# Fitting a minibinder to a helical surface

How does a small protein cover exposed aromatic rings and methionines while also accommodating the charged and polar side chains among them? That was the problem posed by our target, a coiled coil domain-containing protein, to a helical binder of 87 residues. The structures and binding outcomes were all computed, and none had experimental support.

Target sequence: MNRDDYVEKMKAKLDEWNAEIDKLQAQAKDAEEETKAKYEAQLAEMRKQRDEAHAKMKEAQSATDAAWDDMQKGIQDAWENISDSFQKAWKRFQ

Starting binder: SIEEQNKELKEDVRALIKESRKQLKELKKVASPKIVKAHKKFLKIGKKMRRKARKEKNPKKKRQKLLDTKIFLLPLNIAVLMVLLAN

Each trial made two substitutions in the binder and was compared with the baseline, the best design so far. Substitutions were carried forward only when the variant ranked higher.

## Trial 1: V to L at position 30, I to M at position 78

V30, in the binder's first helix, grazed target Q76, while I78, in its third, rested on target W17. Swapping in leucine and methionine gave a stronger predicted binder, which became the baseline.

L30 remained peripheral, but M78 reached target M46 and Q49 as well as W17. Its longer, flexible chain probably filled this site better, though the pairing left the credit uncertain.

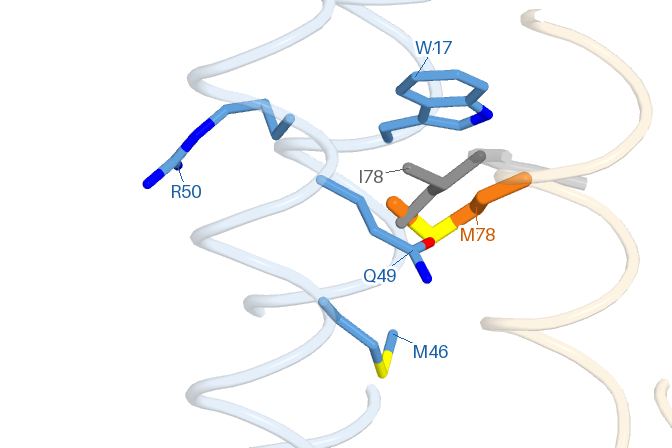
I to M at position 78, with the old side chain gray, the new one orange, and target W17, M46, Q49 and R50 blue. Only one of the repeated predictions is pictured each time, with dashes for its possible hydrogen bonds; only those that persist from model to model count as bonds in the text.

## Trial 2: L to F at position 9, M to L at position 82

Binder L9 brushed target Q27, and binder M82 lay against target W17, E52 and A53. As a result of these substitutions, predicted affinity decreased.

F9 settled against Q27, and L82 traded E52 for target M10. Binder K70 also lost its salt bridge to target E20, so the cost may have extended beyond the substituted sites.

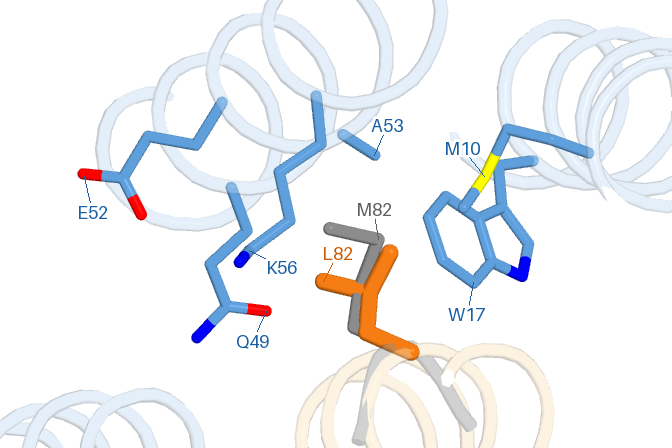
M to L at position 82, with target M10, W17, E52 and A53.

## Trial 3: D to Q at position 68, L to V at position 85

In the binder's third helix, D68 hydrogen-bonded to target Y39 and touched target F93, while L85 covered target Y6, K9 and M10. With glutamine and valine in place, modelled affinity worsened.

V85 kept those neighbours and added target M1, but Q68 found no steady partner. Losing the aspartate's contacts seemed the likelier cause.

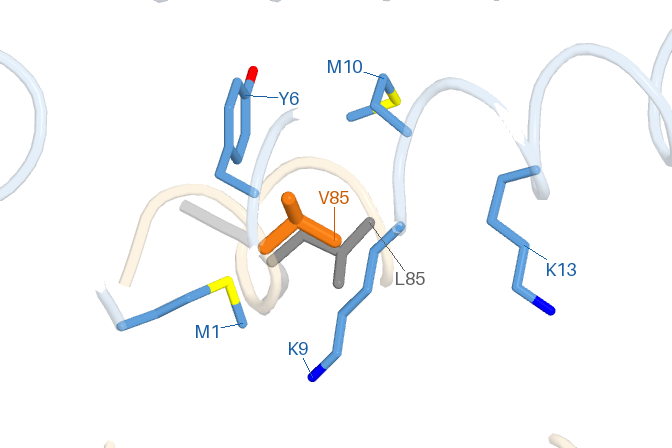
L to V at position 85, with target M1, Y6, K9 and M10.

## Trial 4: A to F at position 38, P to E at position 75

Binder A38, in the second helix, had no steady contact, and binder P75 sat against target M46. Swapping in this pair left an about equally good predicted binder, so the baseline stayed.

F38 met target W79 and S83, and E75 added target F86. Lost hydrogen bonds from binder R63 and I71 may have offset those gains.

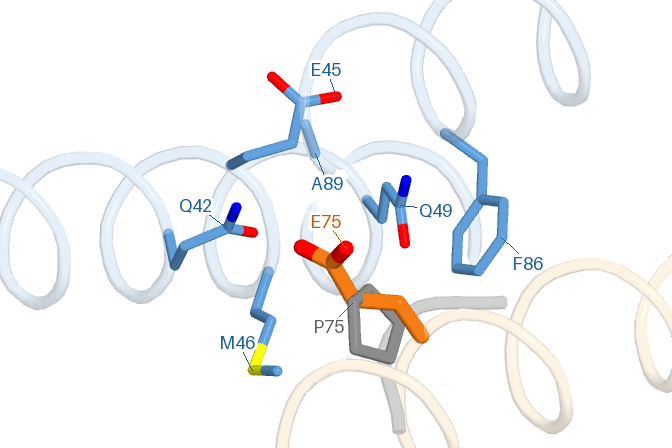
P to E at position 75, with target M46 and F86.

## Trial 5: F to E at position 42, F to V at position 72

Binder F42 leaned on target F86, and binder F72 on target A89. After both rings were replaced, computed affinity roughly held.

Both new side chains touched F86, and E42 hydrogen-bonded to target S83, perhaps compensating for the lost aromatic surface.

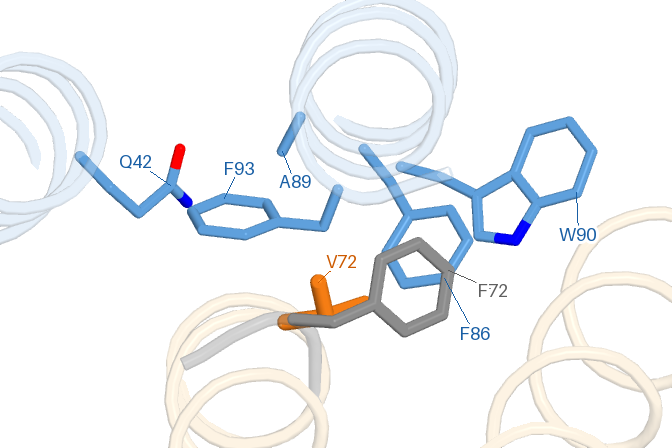
F to V at position 72, with target F86, A89, W90 and F93.

## Trial 6: L to F at position 74, L to E at position 81

Along the binder's third helix, L74 touched target E20 and M46, and L81 touched target K13 and W17. The substitutions went in, and predicted affinity improved, making this the baseline.

F74 added W17 to the leucine's partners, while E81 kept both of its neighbours. An extra contact with tryptophan could have helped, as could an acid near a lysine, although no salt bridge appeared there.

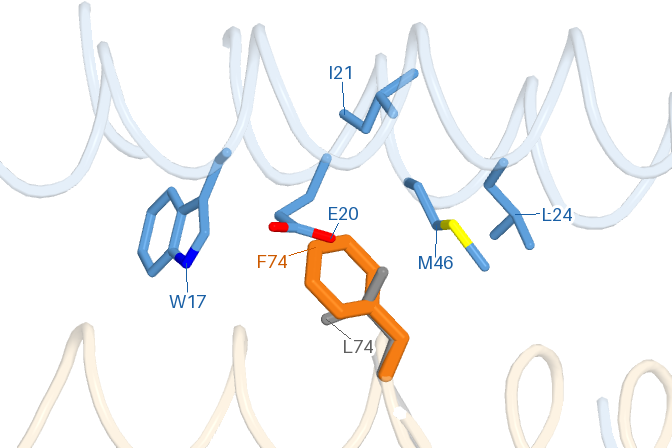
L to F at position 74, with target W17, E20 and M46.

## Trial 7: I to M at position 71, V to A at position 80

Binder I71 nestled among target L24, Y39, Q42, M46 and F93, and binder V80 pressed on target W79. Bringing in methionine and alanine produced a stronger predicted binder, and both were carried forward.

M71 reached target L43 in place of M46, and its backbone hydrogen-bonded to Q42. A80 only skimmed W79, while binder K34 gained a salt bridge to target E80. A flexible chain at one site and less bulk at the other may have let the helices seat better.

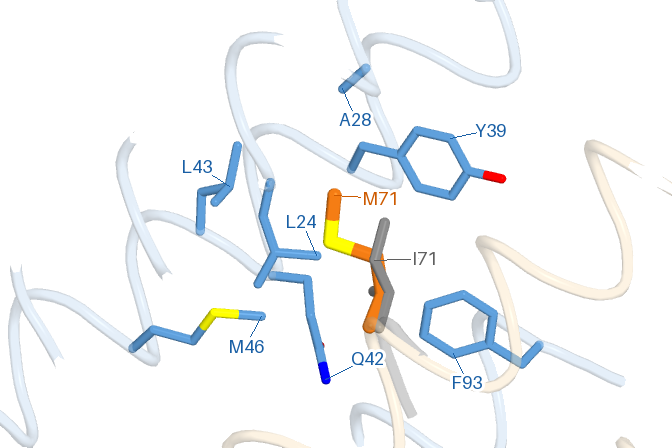
I to M at position 71, with target L24, Y39, Q42, L43 and F93.

## Trial 8: P to V at position 75, V to I at position 83

Binder P75 contacted target M46 and F86, and binder V83 contacted target W79. As a result of the substitutions, expected affinity fell.

V75 added target Q42, and I83 stayed on W79, but binder K34 and I35 lost their hold on target E80 and Q76. The extra branched bulk possibly shifted the second helix.

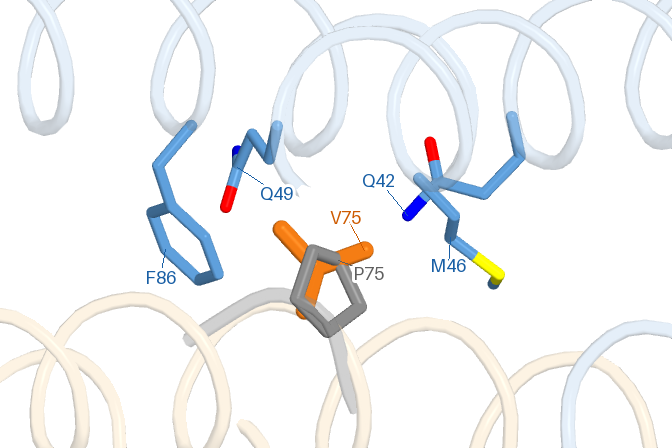
P to V at position 75, with target Q42, M46 and F86.

## Trial 9: A to V at position 31, K to E at position 41

A31, in a binder loop, scarcely reached target Q76, and binder K41 was similarly marginal at target Q87. With both replaced, modelled affinity was essentially maintained.

V31 made fuller contact with Q76, while E41 had no lasting partner. These edge positions apparently mattered little.

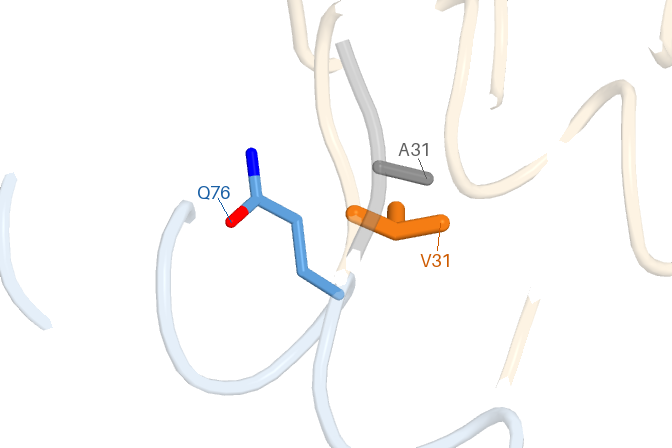
A to V at position 31, with target Q76.

## Trial 10: I to W at position 35, F to I at position 74

Binder I35 lay on target Q76 and W79, while binder F74 spanned target W17, E20, L24 and M46. Swapping in tryptophan and isoleucine left predicted binding about as good as the baseline's.

W35 touched target W79, E80 and I82, and I74 gave up only W17. Either the ring at position 74 was dispensable or the new tryptophan made up for it.

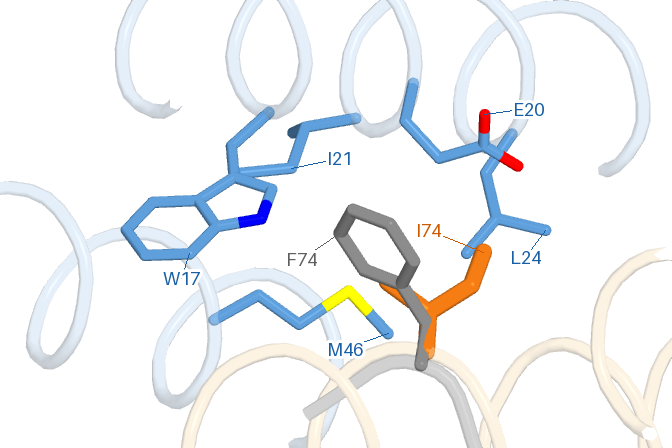
F to I at position 74, with target W17, E20, L24 and M46.

## Trial 11: D to E at position 12, M to L at position 78

Binder D12 formed a salt bridge with target K23, and binder M78 stretched across target W17, M46, Q49 and R50. Following these substitutions, computed affinity decreased.

E12 kept the bridge and hydrogen-bonded to target Q27, but approached the like charge of target E20. L78 retained only W17, much like the earlier isoleucine. Both repulsion and shorter reach were plausible costs.

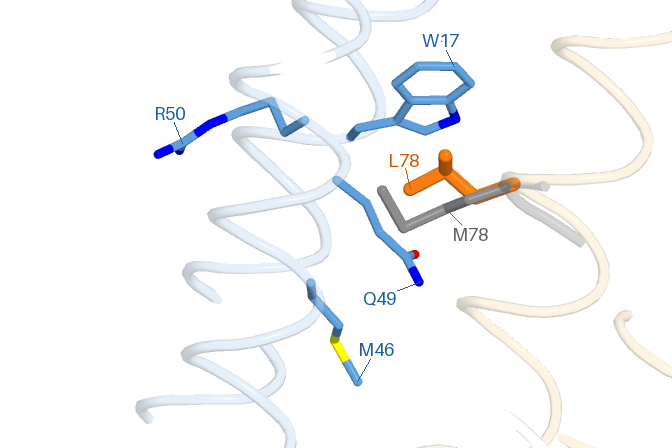
M to L at position 78, with target W17, M46, Q49 and R50.

## Trial 12: V to M at position 83, N to F at position 87

Binder V83 touched target W79, and the binder's terminal N87 shared a backbone hydrogen bond with target M1. The pair went in, and predicted affinity stayed about level.

Both contacts survived, and F87 added target Q76. A bond between backbones needs no particular side chain, which may explain the tolerance at the terminus.

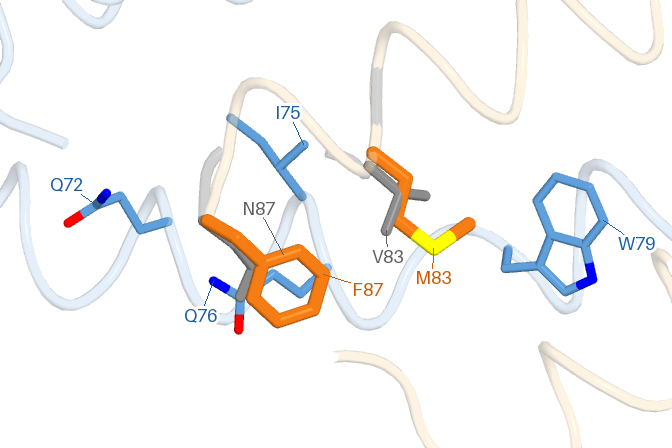
N to F at position 87 and V to M at position 83, with target Q72, I75, Q76 and W79.

## Trial 13: L to W at position 67, A to R at position 80

Binder L67 rested against target Q27 and Y39, while binder A80 hardly met target W79. Introducing the two large side chains gave a weaker predicted binder.

W67 added target L24, and R80 lay against W79. Yet binder K34 and I35 again parted from target E80 and Q76, suggesting that added bulk disturbed the neighbouring fit.

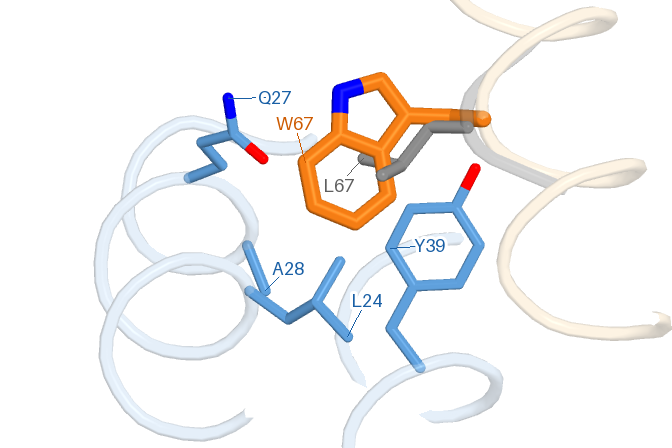
L to W at position 67, with target L24, Q27 and Y39.

## Trial 14: I to W at position 35, A to L at position 86

Binder I35 contacted target Q76 and W79. Binder A86 touched target I75 and made a backbone hydrogen bond to target Q72. After the substitutions, expected affinity approximately held.

This time W35 merely grazed W79, while L86 reached target Y6 alongside I75. The salt bridge from binder K34 disappeared, but one from binder E81 to target K13 appeared, perhaps balancing it.

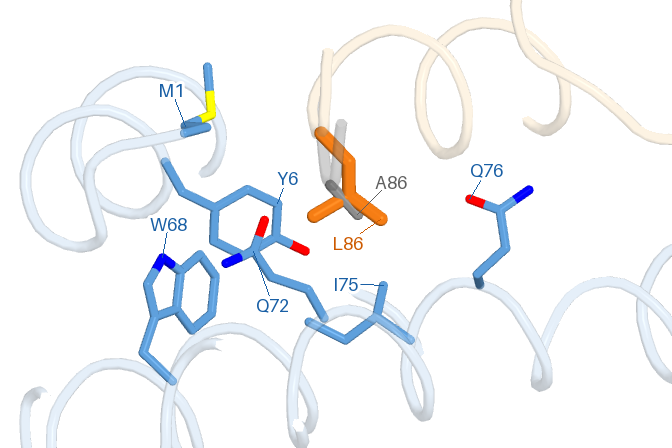
A to L at position 86, with target Y6, Q72 and I75.

## Trial 15: I to Q at position 45, E to D at position 81

Binder I45 sat on target W90, and binder E81 lay beside target K13 and W17. With glutamine and aspartate installed, modelled affinity was largely unchanged.

Both kept their partners, which probably explained the tolerance. D81 also formed a salt bridge with K13, without evident net benefit.

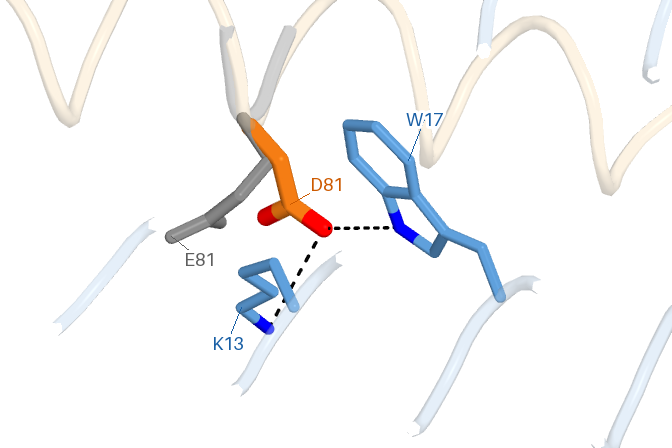
E to D at position 81, with target K13 and W17.

## Trial 16: S to N at position 32, L to S at position 85

The binder's loop residue S32 brushed target Q76, and its L85 covered target Y6, K9 and M10. Swapping in asparagine and serine left a comparable predicted binder.

N32 hydrogen-bonded to Q76, and S85 kept the leucine's neighbours. Position 85 thus seemed permissive, strengthening the suspicion that losing binder D68 had hurt trial 3.

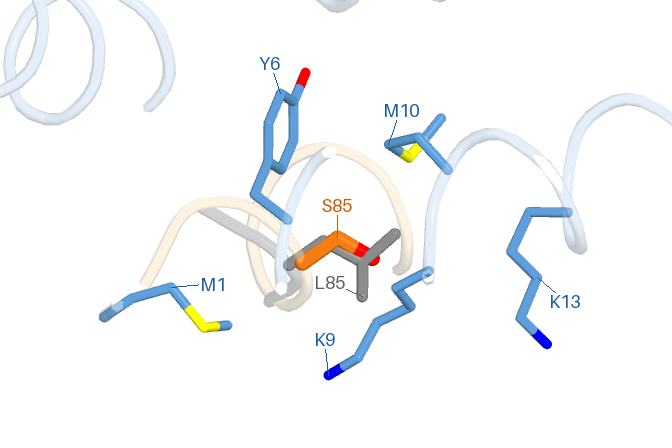
L to S at position 85, with target Y6, K9 and M10.

## Trial 17: A to S at position 38, A to G at position 80

Both binder alanines lightly touched target W79, and A38 also skimmed target S83. With these substitutions, computed affinity held about steady.

S38 just reached S83, and G80 had no stable contact. Neither methyl group appeared to have contributed much.

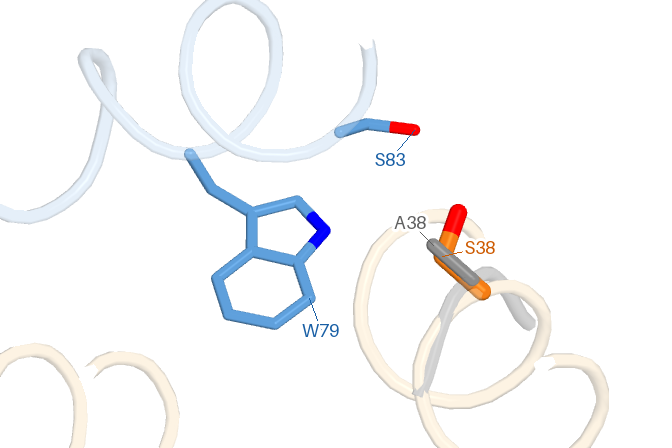
A to S at position 38, with target W79 and S83.

## Trial 18: L to K at position 67, D to L at position 68

Binder L67 lay on target Q27 and Y39. Its neighbour D68 formed a salt bridge with target K38, hydrogen-bonded to Y39 and touched target F93. The substitutions went in, and predicted affinity worsened sharply.

K67 kept the leucine's partners and bonded to the backbone of Q27. L68 still touched both aromatic rings but could make neither polar interaction, and binder D12 lost its bridge to target K23. Removing the aspartate was again a likely cause, although the lysine could have shared the blame.

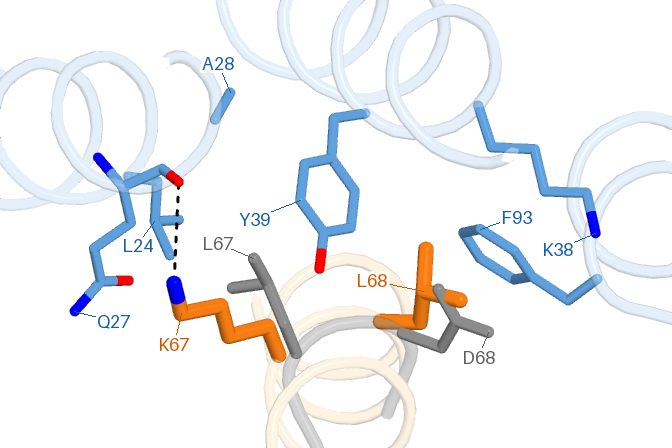
D to L at position 68 and L to K at position 67, with target Q27, K38, Y39 and F93.

## What this target wanted from a binder

The best design came from trial 7, and its predicted interface was confident and ranked far above that of the start. It carried L30, M71, F74, M78, A80 and E81.

Final binder: SIEEQNKELKEDVRALIKESRKQLKELKKLASPKIVKAHKKFLKIGKKMRRKARKEKNPKKKRQKLLDTKMFLFPLNMAAEMVLLAN

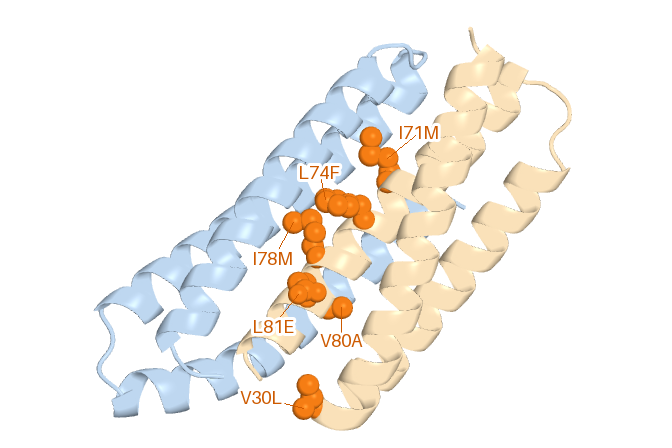
The whole final complex, with the target pale blue, the binder pale orange and side chains that differ from the start as orange spheres.

The binder's third helix carried most of the interface, though paired substitutions made each position's role an inference. The predictions favored long, flexible hydrophobic chains at two sites: methionine at 71, among target L24, Y39 and L43, and methionine at 78, reaching from target W17 to M46 and R50. They also favored keeping aspartate at 68, facing target K38 and Y39.

Around that core, they favored a hydrophobic residue at 74, a small one at 80, an acid at 81 near target K13, and retaining methionine at 82. Binder positions 31, 32, 38, 41, 45, 85 and 87 tolerated change.

The predictions argued against removing the acid at 68, shortening the methionines at 78 and 82, or extending the acid at 12 toward target E20. They also disfavored large residues together at 67 and 80, and extra branched bulk together at 75 and 83, where new local contacts came with losses along the binder's second helix.